# Design review: a minibinder for a Selenomonas sigma-70 factor

The binder covers a mostly helical surface on a sigma-70 family RNA polymerase sigma factor from Selenomonas, where leucines, isoleucines and valines lie among charged and polar side chains. The binder has 65 residues, arranged as two helices joined by a loop.

Target sequence: MNAKEFFQRNYYLEQRVNSRLRRLSDLRQLAGRVTSSLGREPVSGSADVHKLDGTIAKIVDMEREINEEIDRLVDAKRESMAVIRQVEHPDQQLVLELRYLDFKSWPAIAEEMGLSPRWVQTLHERALAAVENIFSQKA

Starting binder: MSEEEKKEEIEIILILLEIERETLSKIAKKLKKSGSISPSLLQHLKKLIPSVESAIKKYKKIIKK

Folding the sequences together gives this model.
């Protein structure tokens, strides 16, 4: 796994958590509709008794999965920080932190560092190369 | 469905909603401790936790009736 792939998993893990949180919101809206029907309509048979608790149980299961995904995200960020701390150049460290731990856009990074966007991209390329050297020295 | 069966179902929903609230609280604590999780994740939770608490209040009122 190269340096960019190593850091990019933080972004993918966070996007998966965001996607699941959005789906959770949809399920909760559905659960609200089912609960309303319990208060208004006669329900024939015991099969309908489980309709709402089945929906809420899916919500709980999804939240458990989200909790586990967040553990993976936290671990991935911790591993990334440990690698970033091995990069000797302070500006290269900072670019990696702002990009891959804080998920800032390139314009926001340039503004925060007081550098041109082109120079930020050069620092980023050098930072990834420094990480690749660190990976090749790992034995 | 009898009134007693409806009440029992709502009690099950309340148990599940309390579990949900606790799980979301644990998630929020992890995100605050990590310090490196993006603000967008925290904002999503800030909307979700009050929604669950509002649902708990709603269903507790339904049980009292």
């Amino acid at each position: 796994m190269n340096a960019k792939e190593f850091f990019q998993r933080n972004y993918y893990l966070e996007q998966r958590v965001n996607s699941r949180l959005r789906r959770l919101s949809d399920l909760r809206q559905l659960a609200g509709r089912v609960t309303s029907s319990l208060g208004r309509e006669p329900v024939s048979g015991s099969a309908d008794v489980h309709k709402l608790d089945g929906t809420i149980a899916k919500i709980v299961d999804m939240e458990r999965e989200i909790n586990e995904e967040i553990d993976r995200l936290v671990d991935a960020k911790r591993e990334s920080m440990a690698v970033i701390r091995q990069v000797e150049h302070p500006d290269q460290q900072l670019v990696l932190e702002l990009r891959y731990l804080d998920f800032k856009s390139w314009p926001a990074i340039a503004e925060e560092m007081g550098l041109s966007p082109r120079w930020v991209q050069t620092l980023h390329e050098r930072a990834l190369a420094a990480v690749e050297n660190i990976f090749s020295q790992k034995a | 469905m009898s009134e007693e069966e409806k009440k029992e179902e709502i009690e099950i929903i309340l148990i599940l909603l309390e579990i949900e609230r606790e799980t979301l609280s644990k998630i929020a604590k992890k995100l605050k401790k990590s310090g490196s999780i993006s603000p967008s994740l925290l904002q999503h939770l800030k909307k979700l936790i009050p929604s669950v608490e509002s649902a708990i209040k709603k269903y507790k009122k339904i049980i009292k009736k």

All structures here are models, and every effect on binding is a computed estimate, untested by experiment. Each round mutates the incumbent, the best binder so far, and is judged against it.

## 1. L16A

Binder L16, in the first helix, rests against target D53, I56 and V60. Computed binding goes down with alanine, and the variant has no reliable placement on the target. A methyl group probably cannot cover the hydrophobic patch that leucine reaches.

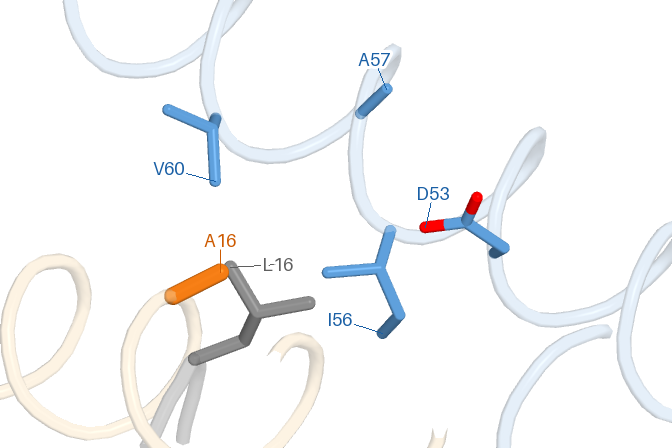
L16A beside target D53, I56, A57 and V60, with the old side chain gray, the new one orange and target residues blue. Each close-up shows one of several predicted models, with close polar atoms joined by dashes; some don't hold up in repeat predictions, and the text doesn't count them.

## 2. I27L/V52E

Binder I27, in the first helix, contacts target I66, N67 and I70, while V52 in the second grazes target R28. The pair is inferior by the score. The modeled complex is uncertain; altered branching at 27 or a new charge at 52 could be responsible.

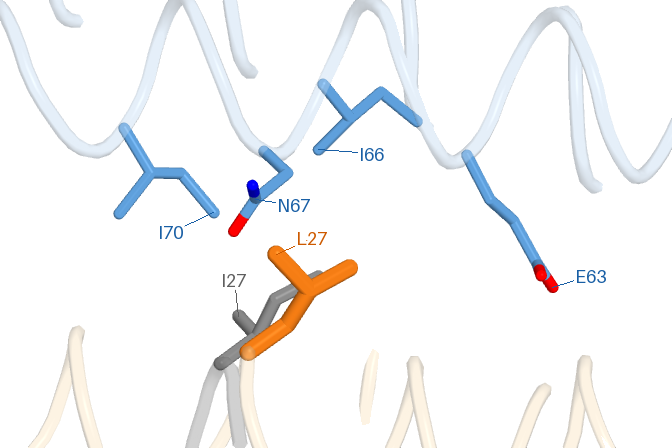
I27L with target E63, I66, N67 and I70.

## 3. I27W

Binder I27, lying against target I66, N67 and I70, now changes alone. Computed binding goes up, and I27W joins the incumbent.

Tryptophan keeps those partners, reaches target L21 and E63, and hydrogen-bonds to target N67. Its broad ring probably fills this site more completely. Nearby, binder K30 and S34 meet target V74, and binder S36 hydrogen-bonds to target D102, although binder L16, E20 and T23 lose some packing.

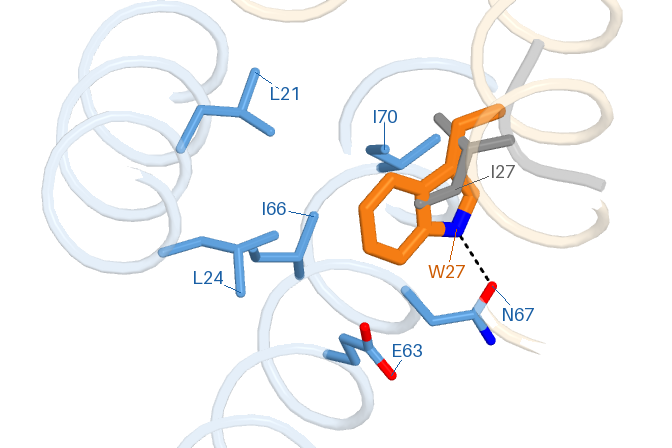
I27W among target L21, L24, E63, I66, N67 and I70.

## 4. L45R

Binder L45, in the second helix, only brushes target L21. Arginine is computed to be strongly unfavorable. No dependable bound arrangement emerges, perhaps because a charge here disturbs hydrophobic packing within the binder or against the target.

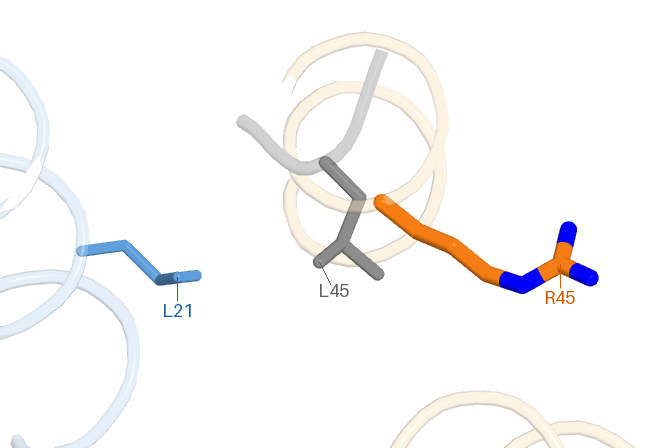
L45R next to target L21.

## 5. K6V/I62E

Binder K6 lightly contacts target S44, and binder I62, near the other end of the chain, sits on target L38 and G39. Computed binding falls sharply, and the docking becomes uncertain. Glutamate may suit that nonpolar patch poorly, but its effect cannot be separated from the loss of lysine.

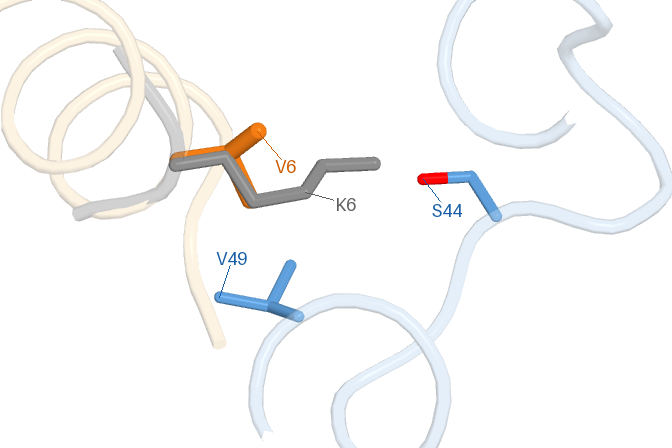
K6V near target S44 and V49, with the variant overlaid on the earlier design's pose.

## 6. L16K/V52F

In the incumbent, binder L16 skims target I56 and binder V52 skims target R28. This variant is far inferior by the score and cannot be placed with confidence. Lysine beside a hydrophobic patch and crowding by phenylalanine are both plausible causes.

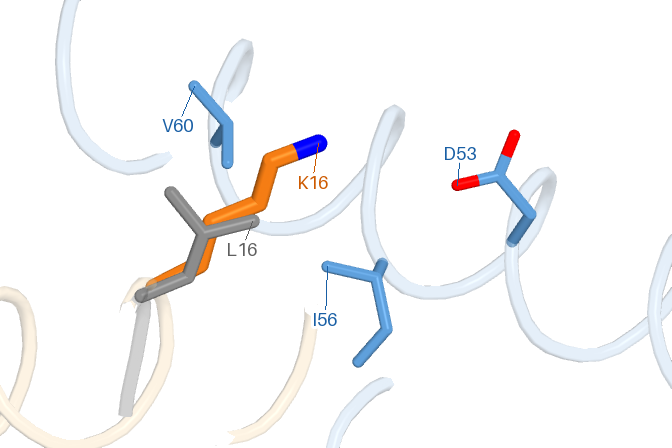
L16K with target D53, I56 and V60.

## 7. E20D

Binder E20, midway along the first helix, forms a salt bridge with target R28 and lies against the like-charged target E63. With aspartate, computed binding drops steeply. The model offers no trustworthy complex. Since the charge is unchanged, the likely problem is reach: a side chain one carbon shorter may miss the arginine.

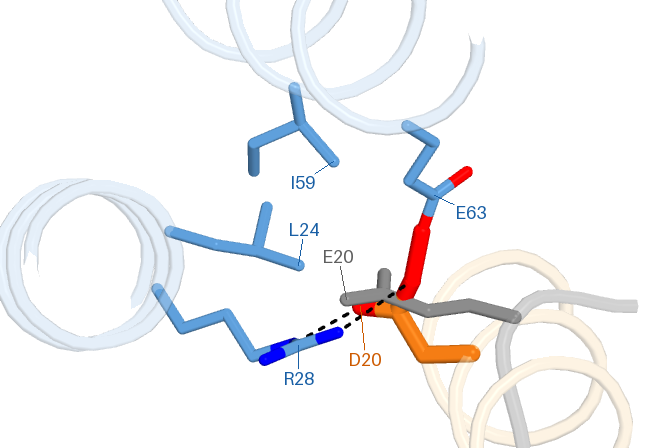
E20D amid target L24, R28, I59 and E63.

## 8. A55S

Binder A55, in the second helix, makes marginal contact with target R28. Serine is computed to be unfavorable. It hydrogen-bonds to that arginine, which also gains contact with binder V52, so the contacts do not explain the decline. An added hydrogen bond need not repay the cost of taking polar groups out of water.

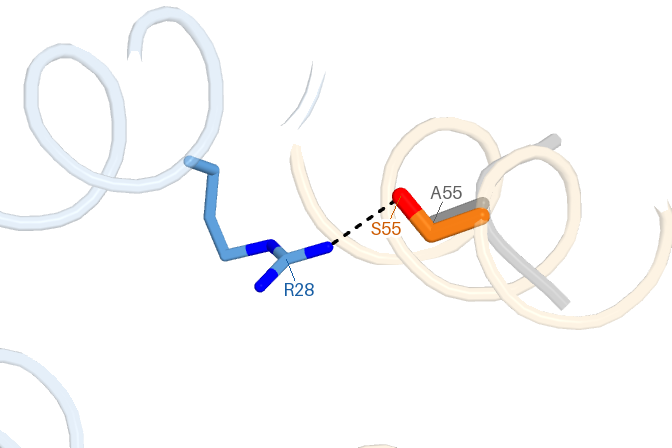
A55S beside target R28.

## 9. E20Y/A55Q

Binder E20 pairs with target R28 and touches target E63; binder A55 just reaches the same arginine. By the score, the double mutant is much inferior. Its position on the target is unresolved. Tyrosine cannot supply the salt bridge, a likely cost, though the larger glutamine may also interfere.

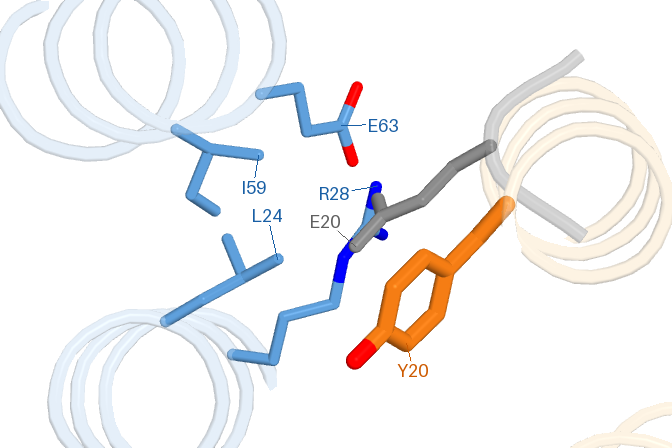
E20Y with target L24, R28, I59 and E63.

## 10. K30E

Late in the first helix, binder K30 makes a salt bridge to target D71 and leans on target V74. Reversing the charge sends computed binding down. Glutamate now sits near target D71, and the repulsion probably outweighs new packing by binder V52 and Y59.

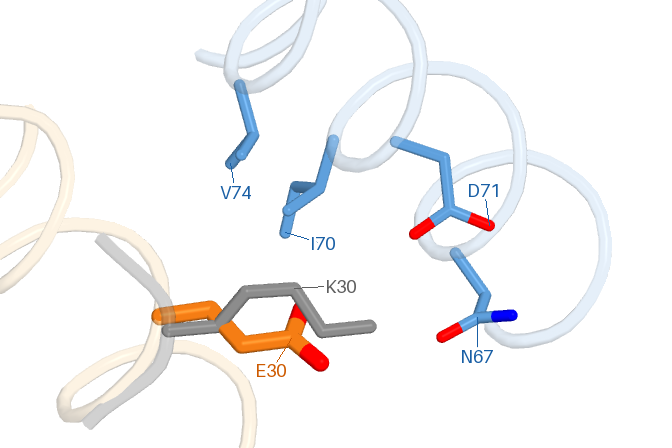
K30E facing target N67, I70, D71 and V74.

## 11. L31K

Binder L31, also late in the first helix, nestles against target I70. Lysine is computed to be highly unfavorable, and no convincing binding mode remains. The likely penalty is burying a charge where two hydrophobic side chains would otherwise meet.

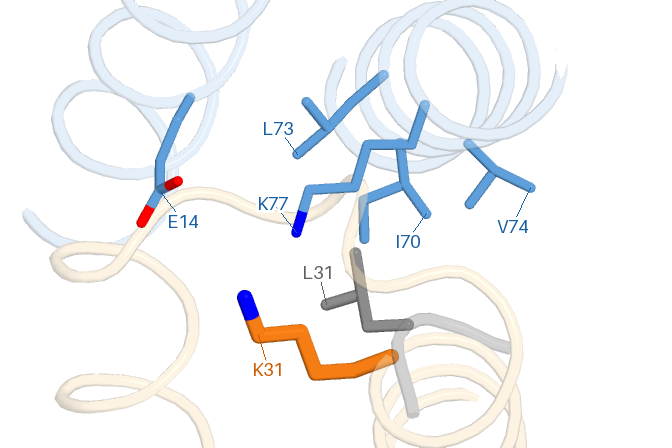
L31K near target I70, L73, V74 and K77, with the variant superposed on the earlier design's pose.

## 12. E9I/H44Q

Binder E9 touches target V49 and lies close to the similarly negative target D53. Binder H44, in the second helix, hydrogen-bonds to target N18 and contacts target L21 and R22. The pair is superior by the score, and both mutations carry forward.

Binder I9 only grazes target V49, and Q44 keeps the histidine's packing without its hydrogen bond. Binder K6 gains a hydrogen bond to the backbone of target L38. Relief of charge repulsion may account for the gain, but neither mutation is tested alone.

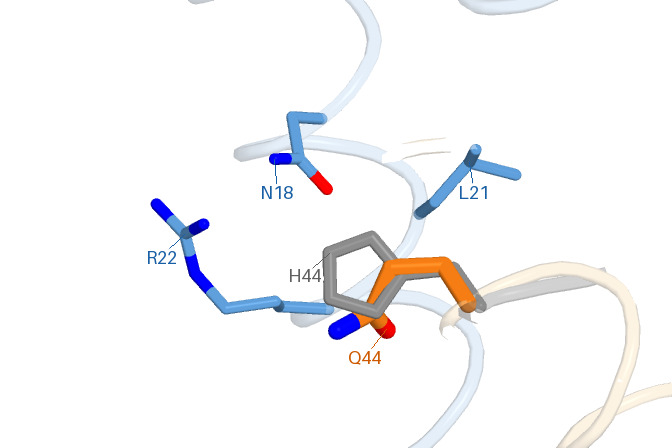
H44Q alongside target N18, L21 and R22.

## 13. W27Y

Binder W27 spans target L21, L24, E63, I66, N67 and I70, with a hydrogen bond to N67. Computed binding plunges with tyrosine, and the bound geometry is no longer well defined. Aromatic character alone seems insufficient; the site probably favors the size and hydrogen-bond geometry of tryptophan's double ring.

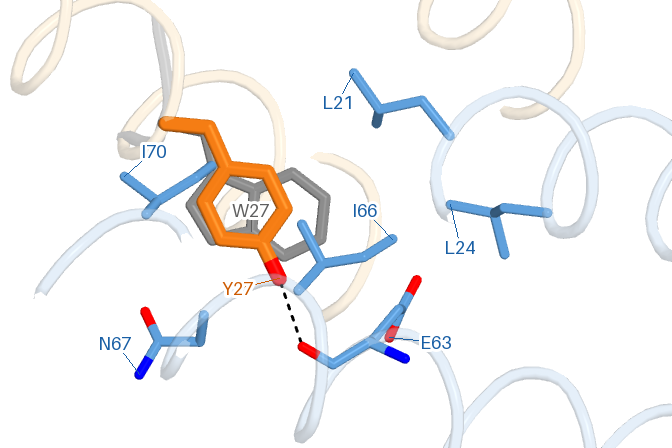
W27Y among target L21, L24, E63, I66, N67 and I70.

## 14. E3D

At the start of the first helix, binder E3 brushes P42 and V43 in a target loop. Computed binding is essentially unchanged, so the incumbent stays. Aspartate still grazes target P42, while binder K6 trades its bond to target L38 for packing on target V49. This peripheral position probably contributes little.

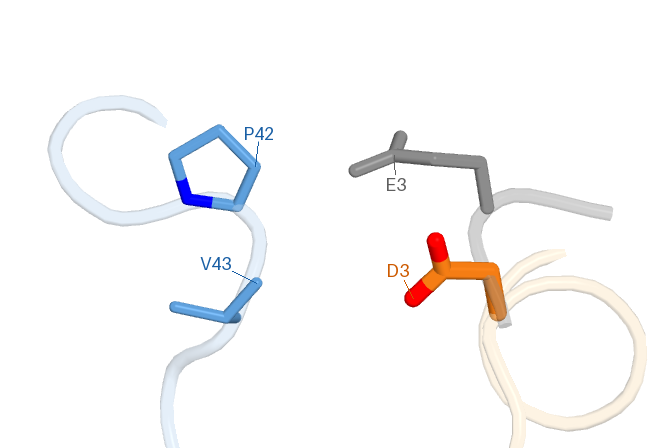
E3D by target P42 and V43.

## 15. I62F

Binder I62, late in the second helix, lies on target G39. Phenylalanine is about level by the score and is not retained. The ring finds no lasting target partner, while binder I9 gains packing and K58 a hydrogen bond. Either the original contact matters little or those gains offset its loss.

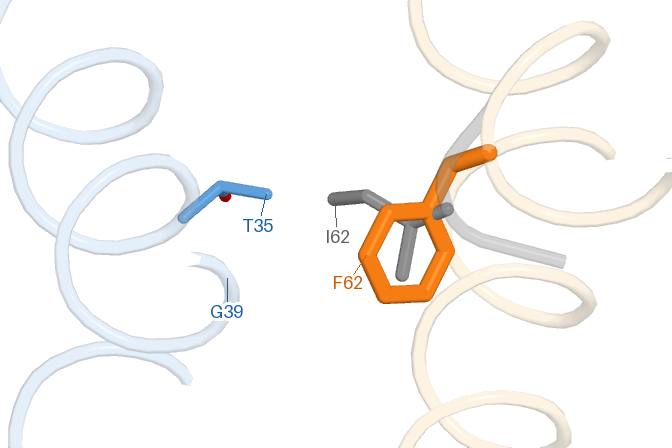
I62F near target T35 and G39.

## 16. L41K/Y59V

At opposite ends of the second helix, binder L41 contacts target E14, V17 and N18, and binder Y59 both rests on and hydrogen-bonds to target T35. Together the mutations are computed to be very unfavorable.

Lysine gains a salt bridge to target E14 but loses target N18, and valine scarcely reaches target T35. The new ion pair apparently cannot compensate for replacing leucine, shrinking tyrosine, or both.

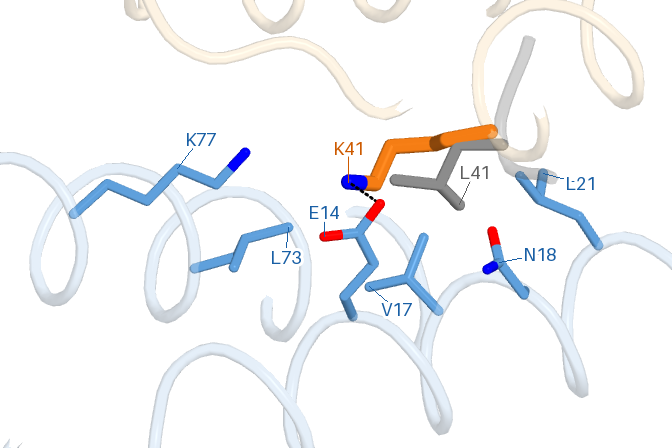
L41K with target E14, V17, N18, L21, L73 and K77.

## 17. E3V/I9M

Binder E3 has glancing contact with target P42 and V43, as binder I9 does with target V49. Computed binding holds roughly steady, and neither mutation is kept. Valine remains peripheral and methionine sits more fully against target V49, suggesting that extra packing there offers little.

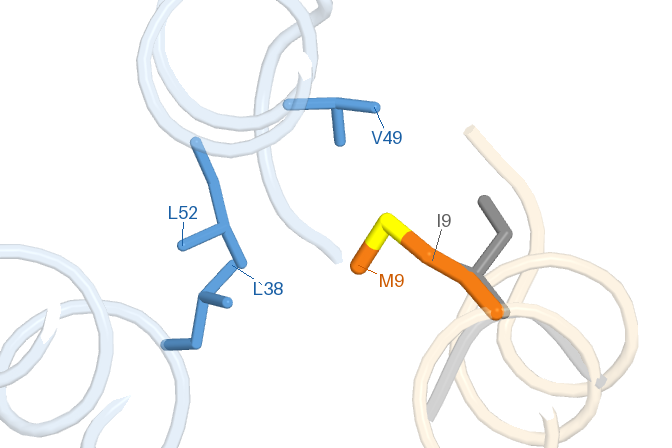
I9M beside target L38, V49 and L52.

## 18. K6Y/L16F/L48D

Binder K6 hydrogen-bonds to the target backbone at L38, E41 and P42 and rests against L38. Binder L16 grazes target I56, and binder L48, in the second helix, covers target L24 and S25. Computed binding rises, and all three mutations enter the incumbent.

Tyrosine lies across target T35, L38 and G39 and hydrogen-bonds to the T35 backbone. Phenylalanine engages target I56 and I59, while aspartate only skirts target L21, S25 and R28. Binder I9 and I13 now meet target L38 and T35, respectively, and binder Y59 loses its hydrogen bond. The aromatic packing may outweigh the contact surrendered at 48, but no single mutation can be credited.

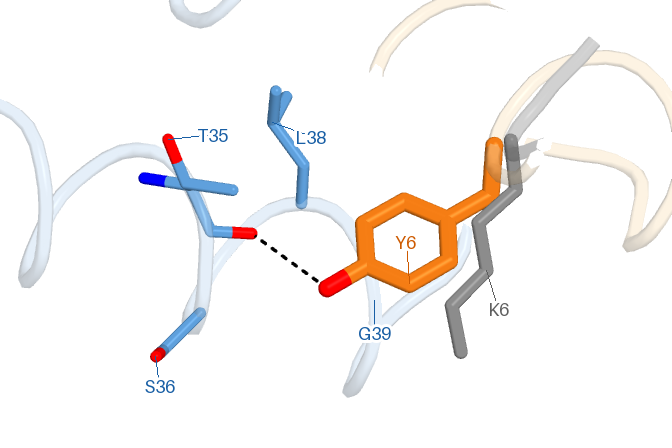
K6Y with target T35, S36, L38 and G39, with the old binder overlaid on the new pose.

## The resulting design

The best design comes from round 18 and carries K6Y/E9I/L16F/I27W/H44Q/L48D. It is far superior to the starting binder by the score, and its interface is predicted with confidence.

Final binder: MSEEEYKEIIEIILIFLEIERETLSKWAKKLKKSGSISPSLLQQLKKDIPSVESAIKKYKKIIKK

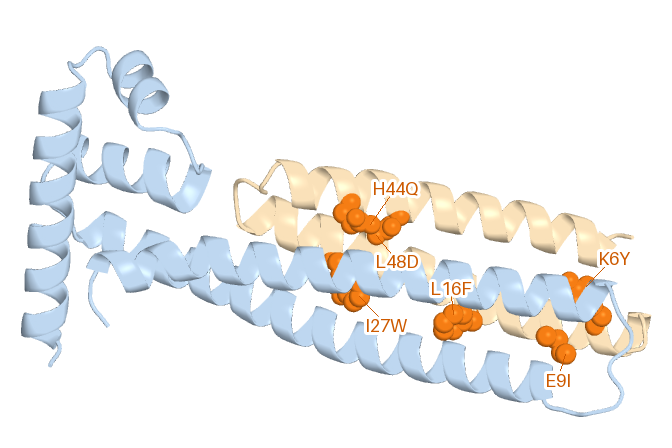
The whole final complex, with the target pale blue, the binder pale orange and side chains that differ from the start as orange spheres.

## What this target wants from a binder

The predictions most clearly favor tryptophan at binder position 27, bridging target L21 and L24 on one side and I66 and I70 on the other while hydrogen-bonding to target N67. Around it they favor leucines at binder 31 and 45 and two salt bridges: glutamate at binder 20 to target R28, and lysine at binder 30 to target D71.

Binder 16 appears to need a large hydrophobic side chain for the patch around target I56. Support for binder Y6, I9, L41, Q44, D48 and Y59 comes only from combined mutations, so their individual value is less certain. Binder 3 tolerates the changes tried, and 62 accepts another hydrophobic residue.

The predictions argue against positive charge at binder 31 or 45, negative charge at 30, smaller side chains at 16, 20 or 27, and serine at 55. Even conservative swaps such as E20D and W27Y sharply lower computed binding, and a new hydrogen bond or salt bridge does not ensure a gain.